User: The target is a bacterial BrnT family toxin: MHLEYDPAKRAANLRKHGIDLEDARPVLFDPCAVVRENQDAEREQRFIAVGLDALGRVLTVIYTYRPPDVIRLISARPATSSEKQAYEA

The starting antibody Fv, numbered sequentially along each chain, is: VH: EVQLVQSGAEVKKPGSSVKVSCKASGGSFFLYLVSWVRQAPGQGLEWMGGIIQALDTTNYAQKFQGRVTITADESTSTAYMELSSLRSEDTAVYYCARMDVFAPNGVVSWGQGTLVTVSS VL: NFMLTQPHSVSESPGKTVTISCTRSSGGSGRLIVYWYQQRPGSAPTTVIYRNTNRPSGVPDRFSGSIDSSSNSASLTISGLKTEDEADYYCQSYDYSTKTEVFGGGTKLTVL

Backbone model:
Amino acid sequence: MHLEYDPAKRAANLRKHGIDLEDARPVLFDPCAVVRENQDAEREQRFIAVGLDALGRVLTVIYTYRPPDVIRLISARPATSSEKQAYEA
Amino acid sequence: EVQLVQSGAEVKKPGSSVKVSCKASGGSFFLYLVSWVRQAPGQGLEWMGGIIQALDTTNYAQKFQGRVTITADESTSTAYMELSSLRSEDTAVYYCARMDVFAPNGVVSWGQGTLVTVSS
Amino acid sequence: NFMLTQPHSVSESPGKTVTISCTRSSGGSGRLIVYWYQQRPGSAPTTVIYRNTNRPSGVPDRFSGSIDSSSNSASLTISGLKTEDEADYYCQSYDYSTKTEVFGGGTKLTVL
């Protein structure tokens, strides 16, 4: 499996944020995304991407990457006003 | 950094098709944006289209819509571009490129190019 | 649905500094993200700047990229020019509204 998520986290994310992780996948491939490394050193290295999904929503997506070919989606939520403004600037 | 190795040069007649391959050595294409770009003699770079296999998504430049087909084979780590109804103005070097869009350092890797000559 | 405009050619002497511009047309919106490619005669392009300002490993620090939001443009600056810098340079960005890549017309750098 190359692009993954935990089914329990998918369900929790939908309840908490109203976003299905399946629908957040396009954000990871937005060439205009604002992407940064999450500096949490206690676990697998995590990344944060702010970008557009297929519906034109600006989302903030947290994921891990295990090179060369595995990405795991952790959470997705609507971008905050400041995150959206940084993406659109 | 991945190396992209393309198929060899081809000579084609007008009206025929060409299929150029691009193999990722030491990597894959599944999680990446793969683009095809051509360059006619003495001209600039012209984007033809791209594929994100993980999203089952292809996009083509309007100019090539209906003539170009871009595919990828995960099992062989190979991307393909097929251009049909060839004309003399399709003579160009065809490049593949792979972009790591999900990484903070989204570097683009380029194939060596494939010369396609269309002549009668 | 926008275009990227570059000067057709620029020239400068060895040891000097050159700046190559890349201006996005008014049809573009959103954050301008620009990649710069160097292409020597007979060779494939190589990346010298990604995501506006970043250099890949192996690219000398005399290559730098910048963005000017007020003029809707990007610049590639090459300081300490060397004769091996003589090449064609292309900028490239993404048109998110059409989900297409856009290349500038290219700039021929001559080092005299």

Reply: All structures here are modeled, and the binding effects estimated from them have not been tested experimentally.

User: What does heavy-chain F30T + heavy-chain V101L + light-chain Y96R do?

Reply: Initially, Phe30 touches target His2, Val101 meets target Phe29 and Pro31, and Tyr96 contacts target Asp30 and Leu52. The predicted effect is positive, making this variant the reference. Both heavy-chain positions keep their partners, while Arg96 touches target Cys32 and Leu52 and hydrogen-bonds to Tyr87. No single substitution can be credited.

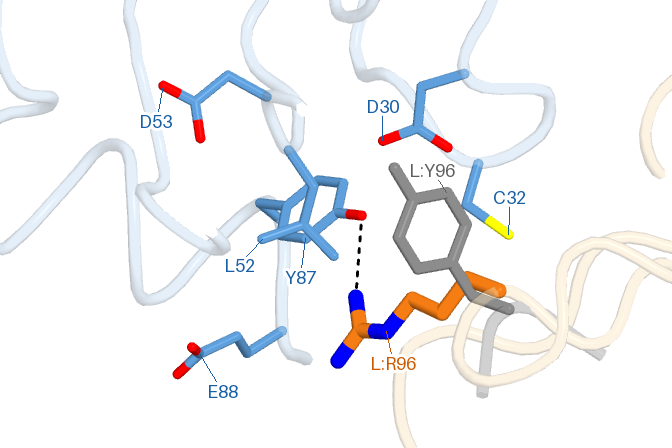
Light-chain Y96R, with the old side chain gray, the new one orange and target residues, including Leu52 and Tyr87, blue. Dashes in these pictures mark polar contacts in a single prediction; some don't hold up in repeat predictions, and the text doesn't count them.

User: What about heavy-chain A54G?

Reply: Ala54 rests against target Phe29, and its backbone hydrogen-bonds to target Arg25. The variant is predicted to bind far more weakly, so alanine stays. The modeled pose is too uncertain to assign contacts; glycine may make the loop too flexible.

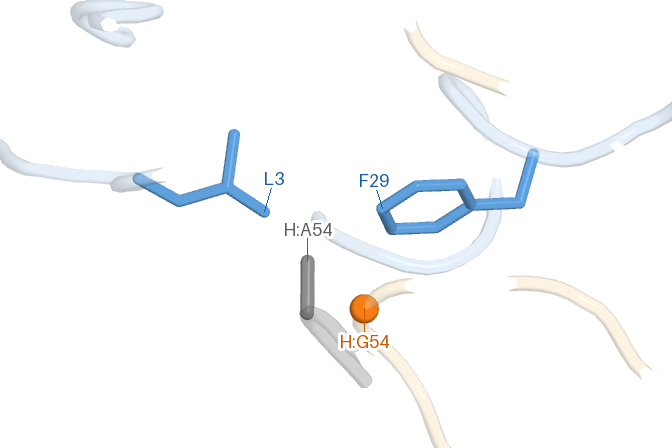
Heavy-chain A54G with target Leu3 and Phe29.

User: And light-chain I33V?

Reply: Ile33 touches target Cys32. Valine is computed to be favorable and joins the reference. It keeps that contact, while light-chain Arg31 gains one with target Val34, perhaps because the smaller neighbor leaves room.

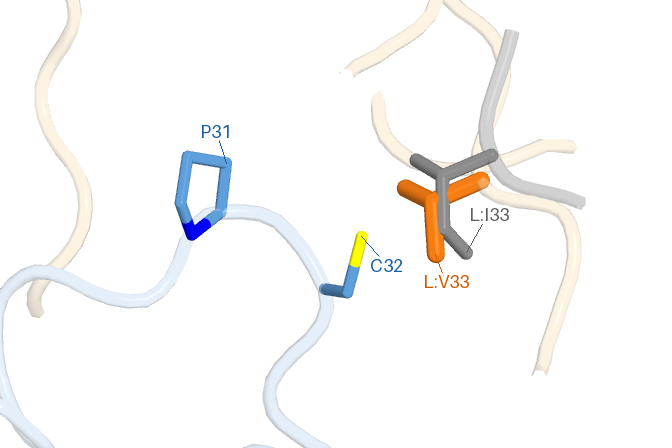
Light-chain I33V beside target Pro31 and Cys32.

User: How does heavy-chain L55W fare?

Reply: Leu55 lies against target Arg25, Pro26 and Phe29. The predicted effect is negative, and the reference stands. Tryptophan additionally reaches target Leu3, but among other shifts, heavy-chain Ala54 loses target Phe29. The bulky ring may disturb the surrounding fit.

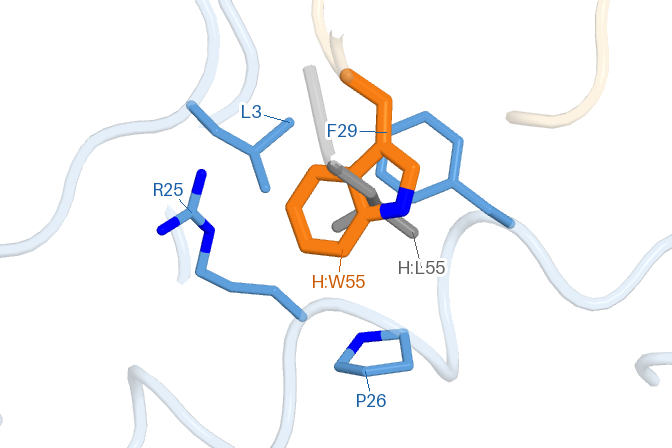
Heavy-chain L55W among target Leu3, Arg25, Pro26 and Phe29.

User: What happens with heavy-chain I52N?

Reply: Ile52 also contacts target Phe29. This variant is predicted to bind more weakly and is set aside. Asparagine still reaches the ring, but a polar amide probably suits it less than a hydrocarbon does.

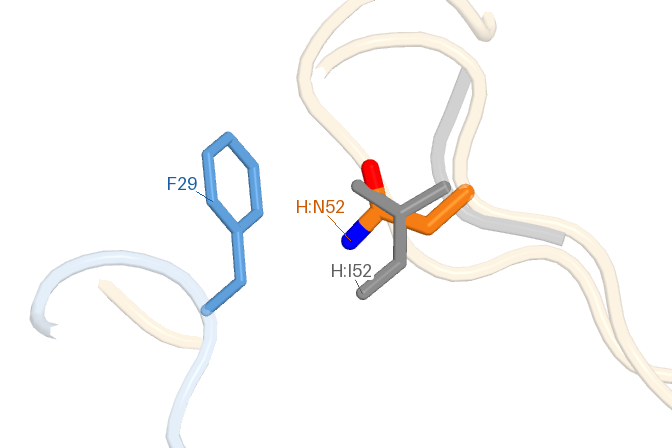
Heavy-chain I52N next to target Phe29.

User: And heavy-chain F102G?

Reply: Phe102, in CDR-H3, sits among target Leu28, Phe29, Tyr65 and Ile71, with a backbone hydrogen bond to target Tyr63. Glycine is computed to be unfavorable, so phenylalanine remains. Only the hydrogen bond survives at this position, suggesting that the ring's packing matters.

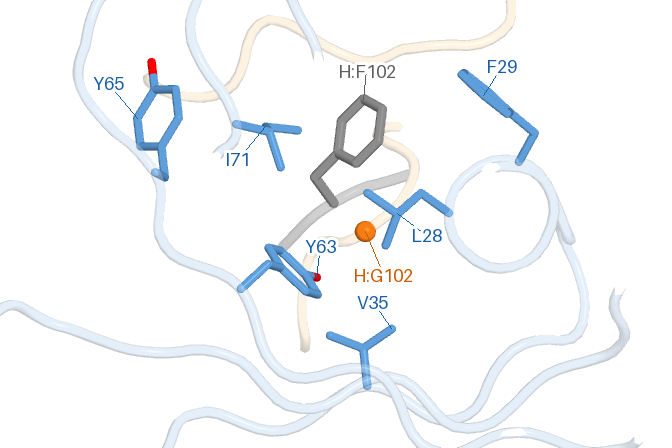
Heavy-chain F102G with target Leu28, Phe29, Tyr63, Tyr65 and Ile71.

User: What about heavy-chain I52M + heavy-chain P104M + light-chain R96K?

Reply: Ile52 touches target Phe29, Pro104 meets target Val35 and Phe47, and Arg96 contacts target Cys32 and Tyr87. Together their predicted effect is negative, and none is kept. Those contacts persist and Met104 adds target Arg36, but light-chain Arg51 loses its hydrogen bond to the target's Ala33 backbone. Flexible methionines might fit less snugly, though the cause is not isolated.

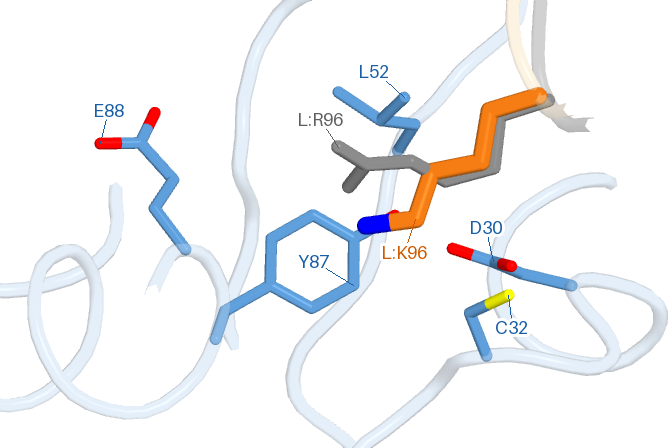
Light-chain R96K near target Cys32 and Tyr87.

User: What does light-chain R96V do?

Reply: Arg96 touches target Cys32 and hydrogen-bonds to target Tyr87. The predicted effect is roughly neutral, leaving the reference unchanged. Valine retains only the Cys32 contact, so the hydrogen bond seems to add little.

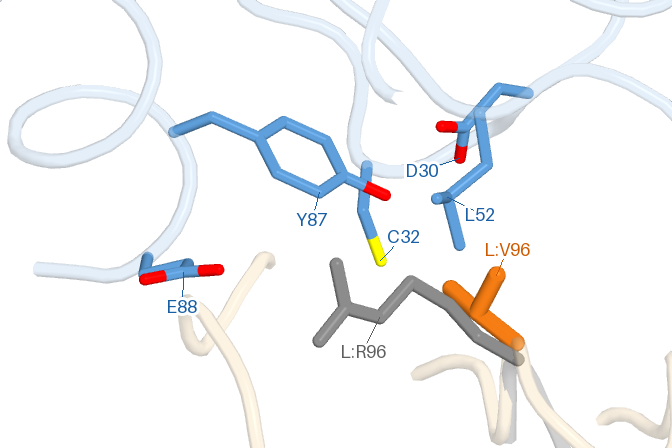
Light-chain R96V near target Cys32, Leu52 and Tyr87.

User: And light-chain E101Y?

Reply: Glu101, in CDR-L3, has no consistent target partner. The variant is predicted to bind more tightly and becomes the reference. Tyrosine meets target Pro31, plausibly because aromatic rings stack well against proline.

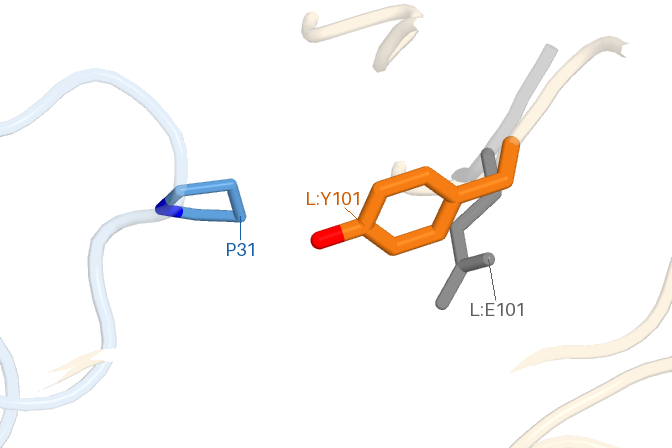
Light-chain E101Y with target Pro31.

User: How does heavy-chain L31D fare?

Reply: Leu31 contacts target His2, Asp69, Val70 and Ile71. The substitution is computed to be unfavorable and is dropped. Aspartate instead touches target Met1 and forms a salt bridge with target Arg25, while the antibody loses hydrogen bonds to target His2 and Tyr65. The charge pair apparently cannot replace leucine's nonpolar fit.

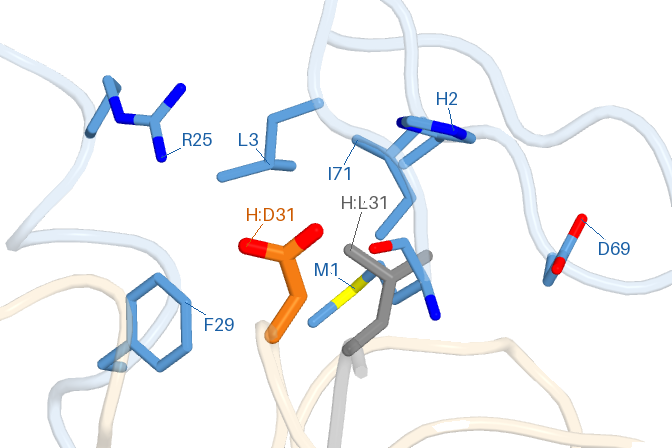
Heavy-chain L31D with target Met1, His2, Arg25, Asp69 and Ile71.

User: What about heavy-chain P104E?

Reply: Pro104 now lies against target Val35, Arg36 and Phe47. The predicted effect is negative, so proline stays. Glutamate makes no lasting contact; it probably suits this largely nonpolar patch poorly and may loosen the loop.

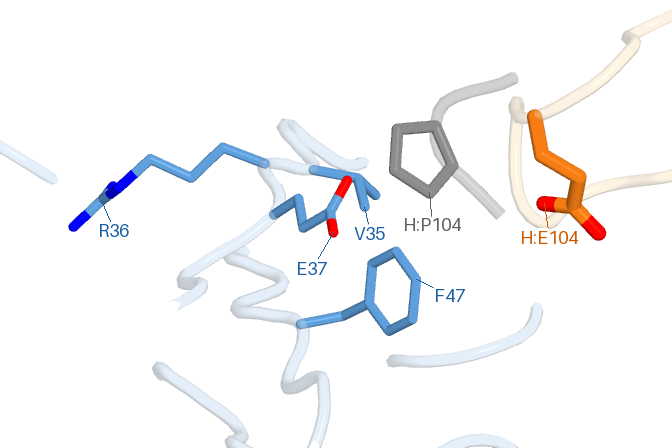
Heavy-chain P104E beside target Val35, Arg36, Glu37 and Phe47.

User: What happens with heavy-chain A103T?

Reply: Ala103 only grazes target Val35. Threonine is computed to be strongly favorable and enters the reference. It reaches target Phe47, and its branched side chain may fill spare space there. Contacts also shift elsewhere, so that may be only part of the explanation.

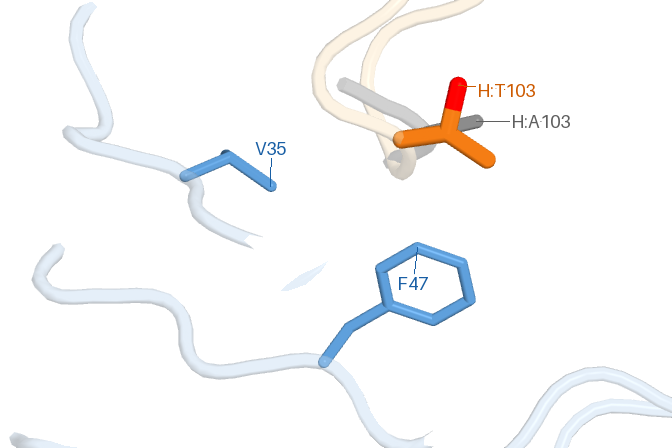
Heavy-chain A103T with target Val35 and Phe47.

User: And light-chain G30K?

Reply: Gly30 makes no regular contact with the target. Predicted binding is essentially unchanged, and glycine is retained. Lysine forms a salt bridge with target Glu88, while light-chain Arg31 loses a hydrogen bond to the target's Ala33 backbone. The two changes may cancel.

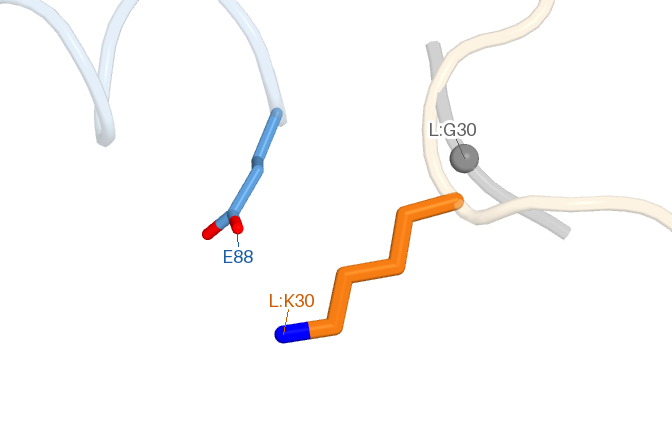
Light-chain G30K near target Glu88.

User: What does heavy-chain F102Q do?

Reply: In this reference, Phe102 touches target Tyr65 and Ile71, with its backbone bonded to target Tyr63. The variant is predicted to bind more weakly and is not adopted. Glutamine keeps that hydrogen bond and contacts target Leu28, Phe29 and Ile71, but not Tyr65. As with glycine, losing the aromatic ring is the likely cost.

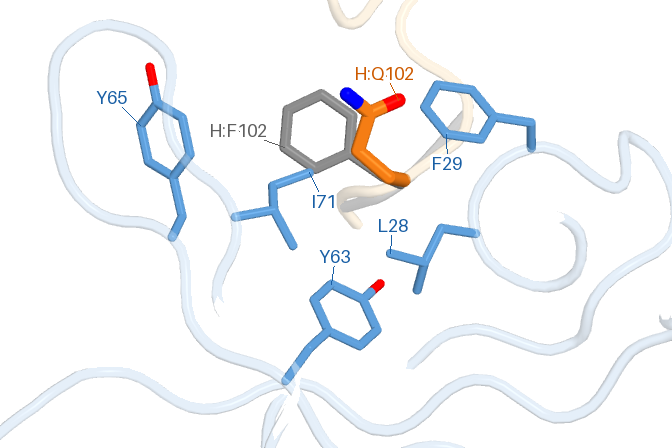
Heavy-chain F102Q among target Leu28, Phe29, Tyr63, Tyr65 and Ile71.

User: How about heavy-chain L101M?

Reply: Leu101 rests on target Phe29 and Pro31. Methionine is computed to be unfavorable, so leucine remains. Its partners are the same, and the contacts do not explain the difference.

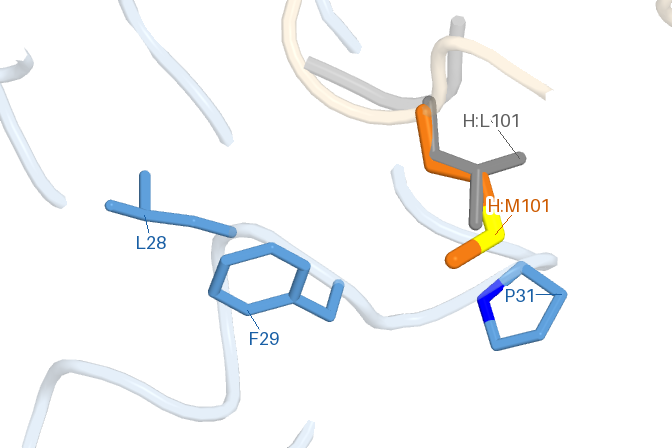
Heavy-chain L101M beside target Leu28, Phe29 and Pro31.

User: Which design is best overall?

Reply: It combines heavy-chain F30T + V101L + A103T with light-chain I33V + Y96R + E101Y. It is predicted to bind far more tightly than the start, with a confidently modeled interface.

Its sequence is: VH: EVQLVQSGAEVKKPGSSVKVSCKASGGSFTLYLVSWVRQAPGQGLEWMGGIIQALDTTNYAQKFQGRVTITADESTSTAYMELSSLRSEDTAVYYCARMDLFTPNGVVSWGQGTLVTVSS VL: NFMLTQPHSVSESPGKTVTISCTRSSGGSGRLVVYWYQQRPGSAPTTVIYRNTNRPSGVPDRFSGSIDSSSNSASLTISGLKTEDEADYYCQSYDRSTKTYVFGGGTKLTVL

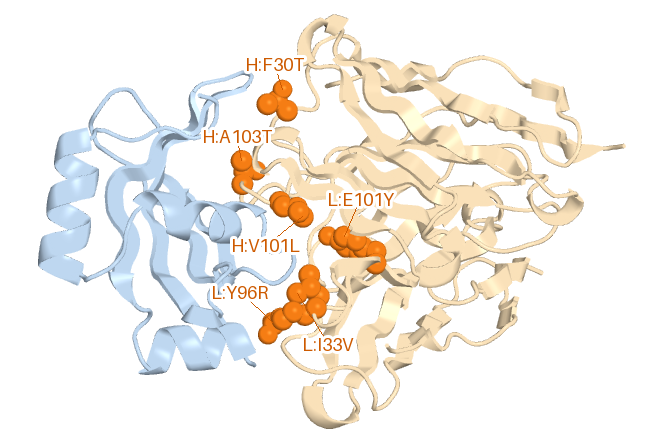
The final complex, with the target pale blue, the antibody pale orange and side chains that differ from the start as orange spheres.

User: What does this target want from a binder?

Reply: The predictions favor closely fitted, mostly nonpolar contacts. Around target Phe29, that means aliphatic heavy-chain Ile52, Leu55 and Leu101, with Ala54 nearby. Heavy-chain Leu31 and aromatic Phe102 cover target Tyr65 and Ile71, while compact heavy-chain Thr103 and Pro104 meet target Phe47. Light-chain Tyr101 supplies a ring for target Pro31, and small light-chain Val33 suits target Cys32. Light-chain position 96 is more tolerant, accepting arginine or valine.

The predictions argue against glycine at heavy-chain 54 or 102, acids at heavy-chain 31 or 104, and amides at heavy-chain 52 or 102. Heavy-chain Trp55 and Met101 are also disfavored. Added contacts or salt bridges do not by themselves signal tighter predicted binding.